The target was a Peptidase S24/S26A/S26B/S26C domain-containing protein from a Gammaproteobacteria bacterium.

Target sequence: MQKDFDKGGCEARAPYVLMVQGDIMEPEFQDGAVIIVDPALPHTHGAYVVADYEGETYFRLFELRDNQMWLVATNKKHVDIEIISQLEVRGVVTQQARSRKLGIKKARHYIKGYEESIAEKEN

Starting minibinder sequence: QGAENPDARITFEHYIGGEPAYNVIVDFWKEGDLYKANIIMISVEDGEEFEFTLTFRTFEALKKRIESLFTEKDKEEFERKAKEAEKKVNQ

The two are predicted to dock like this:
Amino acid sequence: MQKDFDKGGCEARAPYVLMVQGDIMEPEFQDGAVIIVDPALPHTHGAYVVADYEGETYFRLFELRDNQMWLVATNKKHVDIEIISQLEVRGVVTQQARSRKLGIKKARHYIKGYEESIAEKEN
Amino acid sequence: QGAENPDARITFEHYIGGEPAYNVIVDFWKEGDLYKANIIMISVEDGEEFEFTLTFRTFEALKKRIESLFTEKDKEEFERKAKEAEKKVNQ
């Protein structure tokens, strides 16, 4: 039995690549940065997420503050968003691409033990 | 093996709006049971580079993700190159 063949939506749950627009997540994520997002990871406090909230899509830092969820802008020129209704997390950022123009000398990795988790989950 | 000593390499152009936008270099290798690719995208316009890695349980899944990220001019040539790369990675 071939598990990959039998898994409907396997490609839909695979990591994908996005380009960052704007300055909301500066300094860590600049305009034009390339990030890799994994839709299968759980969003936890301190994770960077791509999420839908009240009809809009956000790229933000996910924080738990006294059991309240927040979508946090790391650039403090922008306001944080308190989550008081349905949050739909599309995925968790695992990597930012190396980019000479953006001064990112090596790819940055955000999930400790990520590759080990891929081996364990897909076995 | 590894990103610095990969088992196989594919190059192609990524097209946007019918014009070449990036030269793409993909290096493949295995680490244990995981298939890995290091991807470098180089802008044709100004030479800007982006480099990142992808990790999948199967070569087919890794190949399909790369196909979905990029628009190649010659899909049959890409498929032939990918088949050759898979053989090298599995040696």

All structures here, and every rise, fall or lack of change in binding, were computed rather than measured.

## Variant 1: Leu34 to Val

The binder's Leu34, on strand 3, lay against the target's Glu115, Ile118 and Ala119. The takeaway for Val was that predicted binding deteriorated. It kept only Ala119, probably because its shorter side chain could not span this helical surface.

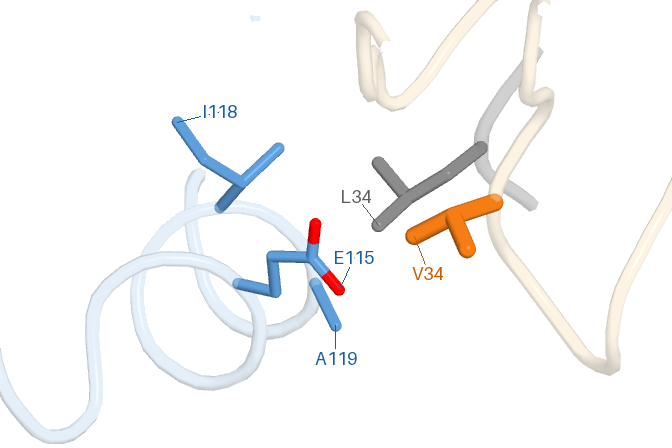
Leu34 to Val near target Glu115, Ile118 and Ala119, with the old side chain gray, the new one orange and target residues blue. In every panel, a dashed line is a polar contact in that particular model; the text counts only contacts that most of the models share.

## Variant 2: Glu51 to Arg

On binder strand 4, Glu51 paired its backbone with that of the target's Arg98 and formed a salt bridge to its side chain. The Arg variant was predicted to bind far worse than the parent, the best design so far. No reliable pose emerged; the swap presumably turned an attraction into a repulsion.

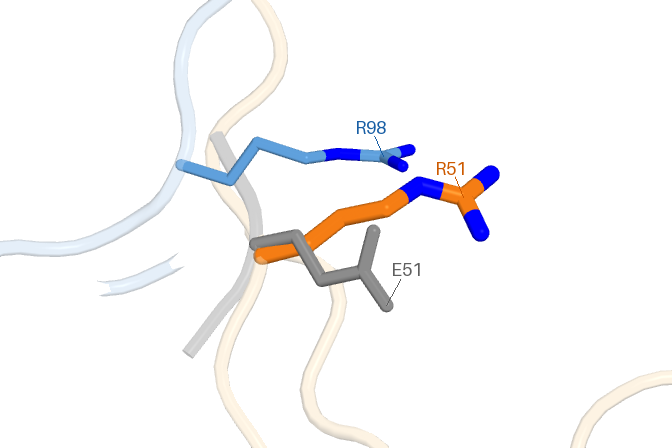
Glu51 to Arg beside target Arg98.

## Variant 3: Arg57 to Tyr

Arg57, in the binder loop after strand 4, hydrogen-bonded to the target's Asn123. With Tyr, the modelled binding was much looser. The binder could not be placed with confidence. A rigid ring may have suited the target's acidic tail less well than a flexible positive chain.

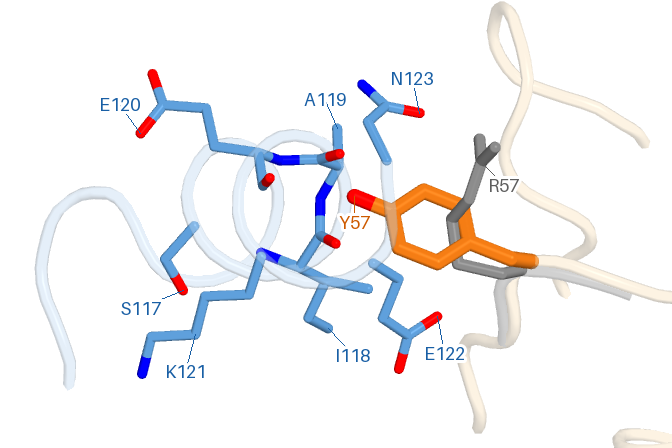
Arg57 to Tyr, overlaid on the parent's pose, near target Ala119, Glu122 and Asn123.

## Variant 4: Lys36 to Asn

Lys36, on binder strand 3, rested against the target's Glu115 in a salt bridge. When it became Asn, predicted binding went down sharply. The pose was uncertain, plausibly because short, neutral Asn offered neither the reach nor the charge for that pairing.

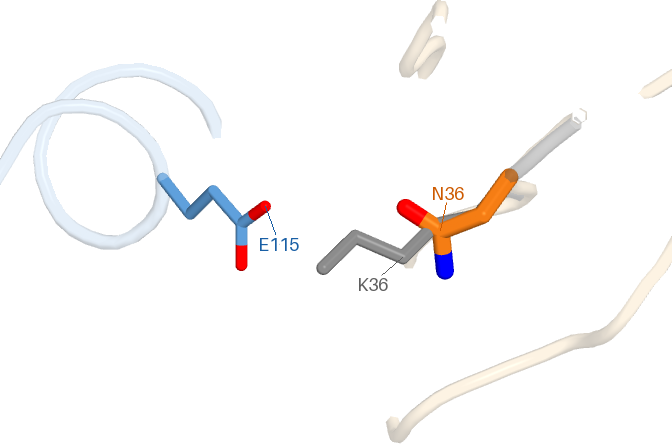
Lys36 to Asn, overlaid on the parent's pose, beside target Glu115.

## Variant 5: Glu51 to Gln

This swap returned to the binder's Glu51, the partner of target Arg98. Gln was a large loss for predicted binding and gave no dependable pose. Since it nearly matches Glu in shape and introduces no repulsion, the negative charge itself appeared to matter.

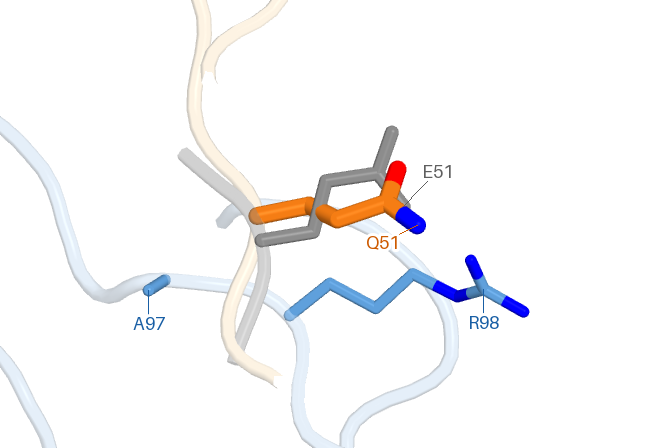
Glu51 to Gln near target Ala97 and Arg98.

## Variant 6: Leu34 to Ala

The binder's Leu34, which covered target Glu115, Ile118 and Ala119, was cut back to Ala. Computed binding strength was lower than the parent's. Ala made no lasting contact, the binder shifted, and the salt bridges from its Lys36 and Glu49 disappeared. As with Val, the likely fault was insufficient reach.

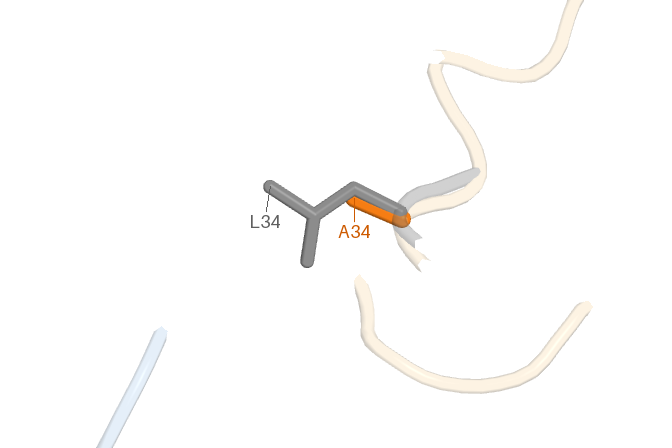
Leu34 to Ala, with the parent overlaid on the new pose and no target residue close enough to draw.

## Variant 7: Glu49 to Gln

Glu49, on binder strand 4, also formed a salt bridge with the target's Arg98. The upshot for Gln was a steep decline in predicted binding. No trustworthy pose remained, suggesting that this arrangement needed acids at both 49 and 51.

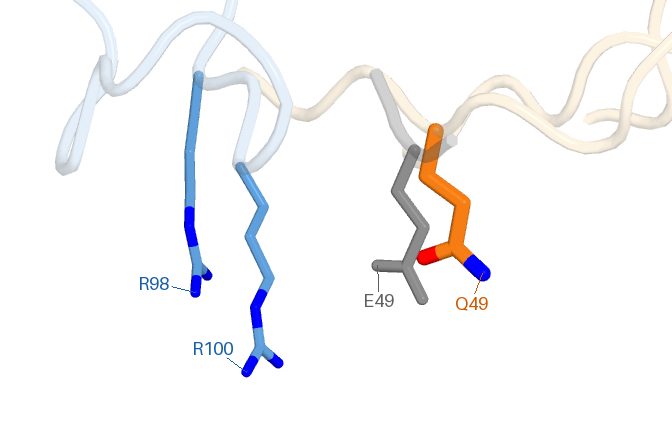
Glu49 to Gln near target Arg98 and Arg100.

## Variant 8: Glu49 to Asn

The same binder partner of target Arg98 was next replaced by a shorter amide. This variant was predicted to bind worse. Asn only grazed target Arg98, Ser99 and Arg100. Lost charge was again the probable cause, though the contacts did not explain why Asn cost less than Gln.

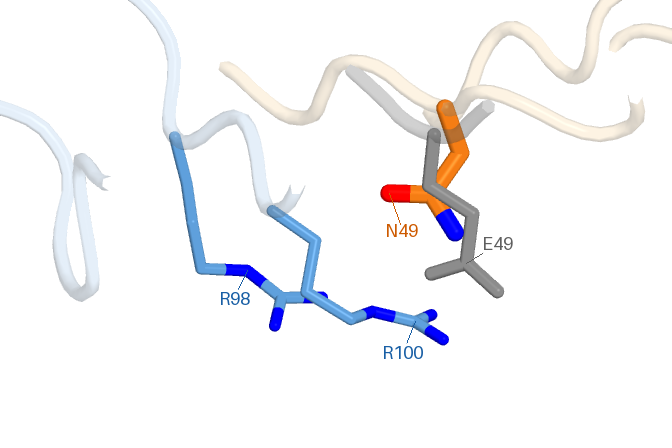
Glu49 to Asn near target Arg98 and Arg100.

## Variant 9: Arg65 to Tyr

Arg65, on binder helix 1, touched the target's Ala14 and Pro15 and hydrogen-bonded to the backbone of Glu11 and Pro15. With Tyr, the modelled binding was tighter, and this variant became the parent.

The ring met target Pro15, Tyr114 and Ile118, with a hydrogen bond to Tyr114. The binder shifted, gaining nonpolar contacts through Met41, Phe50 and Phe56 but losing the Lys36 salt bridge. The benefit may have come from this reseating as much as from the ring itself.

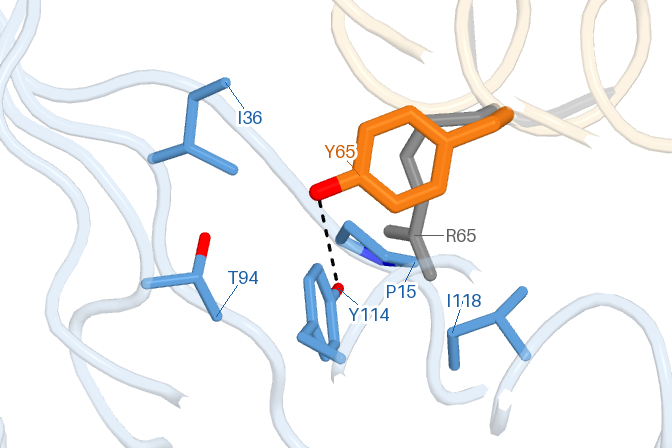
Arg65 to Tyr, with the parent overlaid on the new pose, near target Pro15, Tyr114 and Ile118.

## Variant 10: Gly17 to Asn

Gly17, in a binder loop, had no persistent target contact. When it became Asn, predicted binding stayed put, and the swap was not kept. Asn found no steady partner either, so this position probably contributed little.

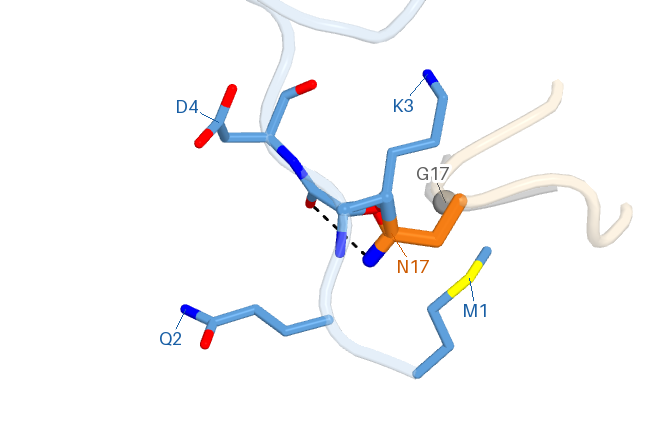
Gly17 to Asn near target Met1, Gln2, Lys3 and Asp4.

## Variant 11: Thr53 to Glu

In the parent, Thr53 on binder strand 4 only brushed the target's Gln95, His109 and Glu115. Glu was a gain for predicted binding and was carried forward. It lay against target Ala107 and made a backbone hydrogen bond to Gln95. The pose shifted, bringing the binder's Phe52 onto target Val34 and Ile35. A longer side chain may have helped seat the strand.

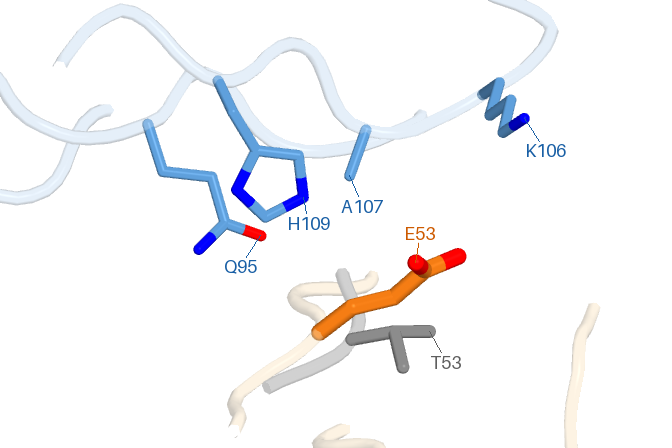
Thr53 to Glu among target Gln95, Lys106, Ala107 and His109.

## Variant 12: Tyr65 to Lys

The binder's Tyr65 now rested on target Pro15 and Ile36. Computed binding strength with Lys was about level with the parent's, so Tyr stayed. Lys kept Pro15 and hydrogen-bonded to target Tyr114, suggesting that a long chain with a polar tip could stand in for the ring.

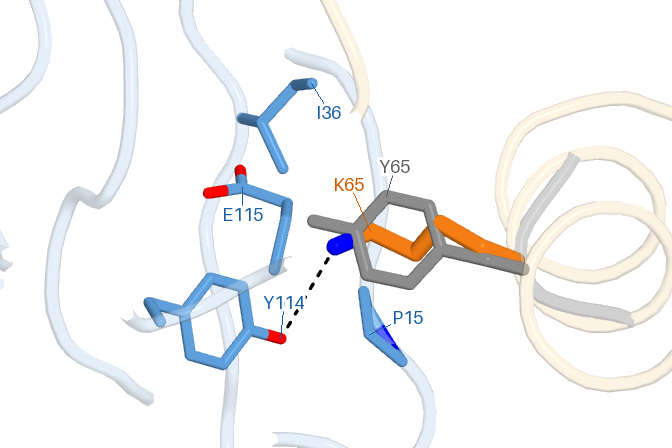
Tyr65 to Lys, with the parent overlaid on the new pose, near target Pro15, Ile36 and Tyr114.

## Variant 13: Phe50 to Tyr

Phe50, on binder strand 4, contacted the target's Val34, Ala97 and Ser99. The result for Tyr was that predicted binding improved, making this the new parent. Tyr kept Val34 and Ser99, while the binder's Glu53 gained a salt bridge to target Lys106 and its Ala61 reached target Glu122. The added hydroxyl showed no hydrogen bond, so the benefit may have been indirect.

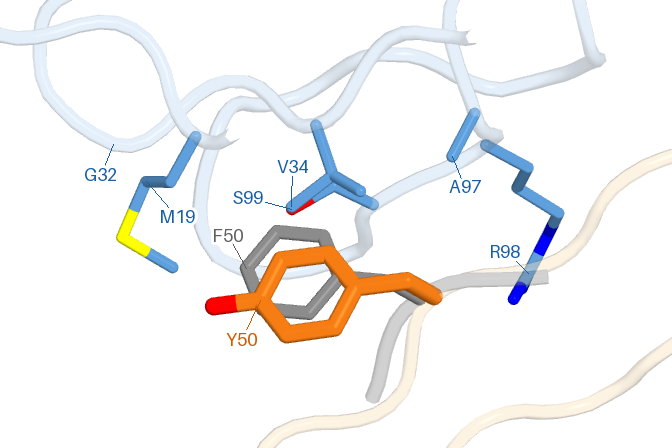
Phe50 to Tyr near target Val34, Ala97 and Ser99.

## Variant 14: Ala61 to His

Ala61, on binder helix 1, touched the target's Glu122. The His variant was predicted to bind about the same and was set aside. His met target Ala119 instead, and the binder's Lys64 lost its salt bridge to Glu122. The new contact may have offset that loss.

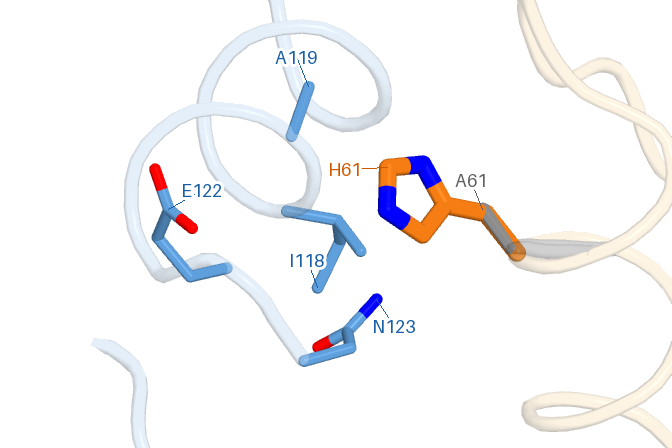
Ala61 to His near target Ala119 and Glu122.

## Variant 15: Tyr65 to Arg

In this parent, the binder's Tyr65 touched target Pro15, Ile36 and Tyr114, hydrogen-bonding to the last. With the original Arg restored, modelled binding was about as tight, and Tyr was retained. Like Lys, Arg kept Pro15 and the hydrogen bond. The earlier advantage of Tyr thus seemed to depend on context, fading after the swaps at 50 and 53.

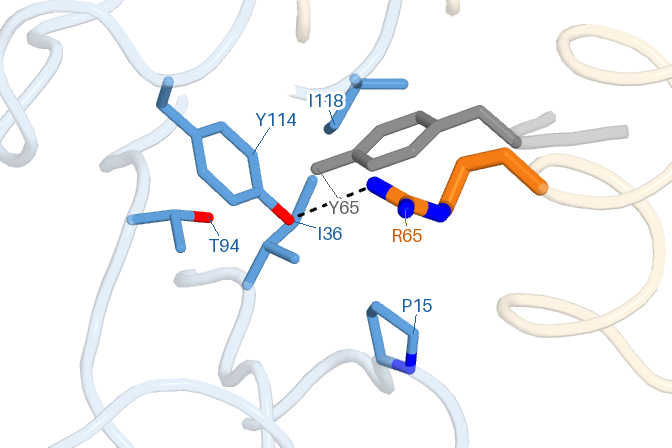
Tyr65 to Arg near target Pro15, Ile36 and Tyr114.

## Variant 16: Glu48 to Gln

Glu48, on binder strand 4, leaned on the target's Lys101, though without the starting design's salt bridge. When it became Gln, predicted binding held steady, and the parent was unchanged. Gln made the same contact, which evidently did not require charge.

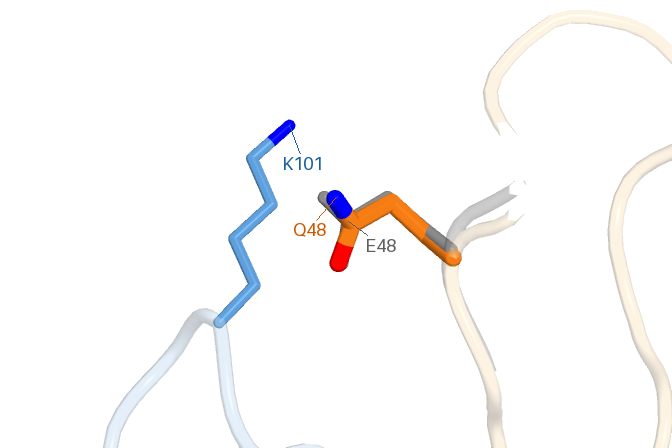
Glu48 to Gln beside target Lys101.

## Variant 17: Glu53 to Arg

The binder's Glu53 touched target Ala107, formed a salt bridge with Lys106, and hydrogen-bonded to His109 and, through the backbone, Gln95. Arg was roughly neutral for predicted binding and was not adopted. Only the backbone bond survived, so that bond and a long side chain probably mattered more than charge.

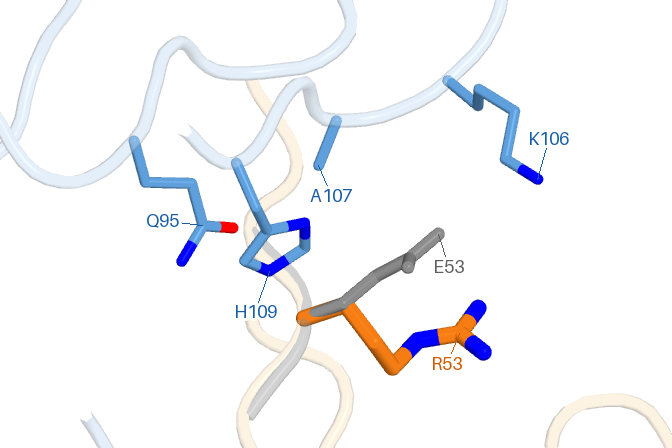
Glu53 to Arg among target Gln95, Lys106, Ala107 and His109.

## Variant 18: Ser68 to Asp

Ser68, on binder helix 1, hydrogen-bonded to the backbone of the target's Pro15. Computed binding strength with Asp was close to the parent's, so Ser remained. Asp touched target Ala14 instead, suggesting that the hydrogen bond was dispensable.

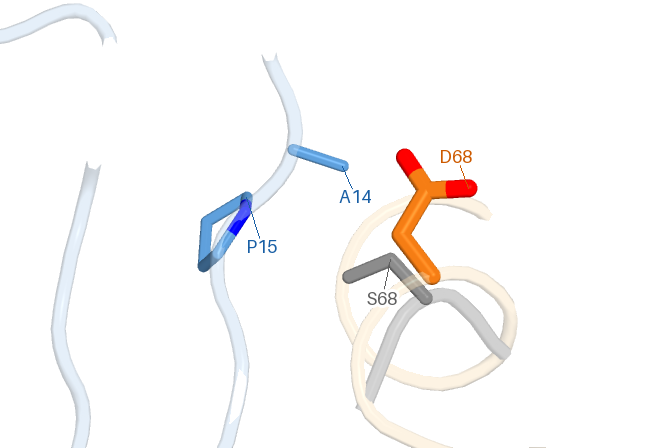
Ser68 to Asp near target Ala14 and Pro15.

## What the target wanted from a binder

The best design was variant 13, combining Arg65 to Tyr, Thr53 to Glu and Phe50 to Tyr. It had a confidently modelled interface and was predicted to bind far better than the starting design.

Final sequence: QGAENPDARITFEHYIGGEPAYNVIVDFWKEGDLYKANIIMISVEDGEEYEFELTFRTFEALKKYIESLFTEKDKEEFERKAKEAEKKVNQ

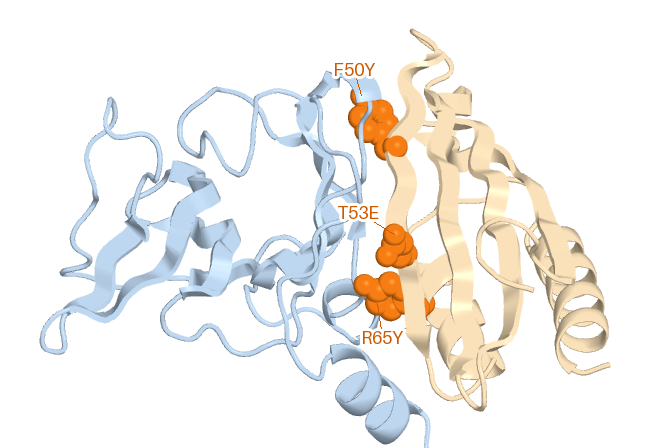
The final complex, with the target pale blue, the binder pale orange and side chains that differ from the start as orange spheres.

The predictions favored a binder whose strand 4 made backbone hydrogen bonds to target Gln95 and Arg98, with an acid at 51 facing Arg98 and Tyr at 50 over Val34. The binder's Met41, Phe52 and Leu69 covered the hydrophobic patch around target Val17 and Ile36, although none was varied. Long side chains suited binder positions 53 (Glu or Arg) and 65 (Tyr, Lys or Arg), the latter touching target Pro15 and hydrogen-bonding to Tyr114. Binder positions 17, 48, 61 and 68 each tolerated the swap tried.

The predictions disfavored removing the negative charge at binder position 49 or 51, shortening Leu34, and putting Asn at 36 or Tyr at 57. Those swaps were tested only in the starting design, however, and Leu34, Lys36 and Glu49 made no steady target contact in the final pose.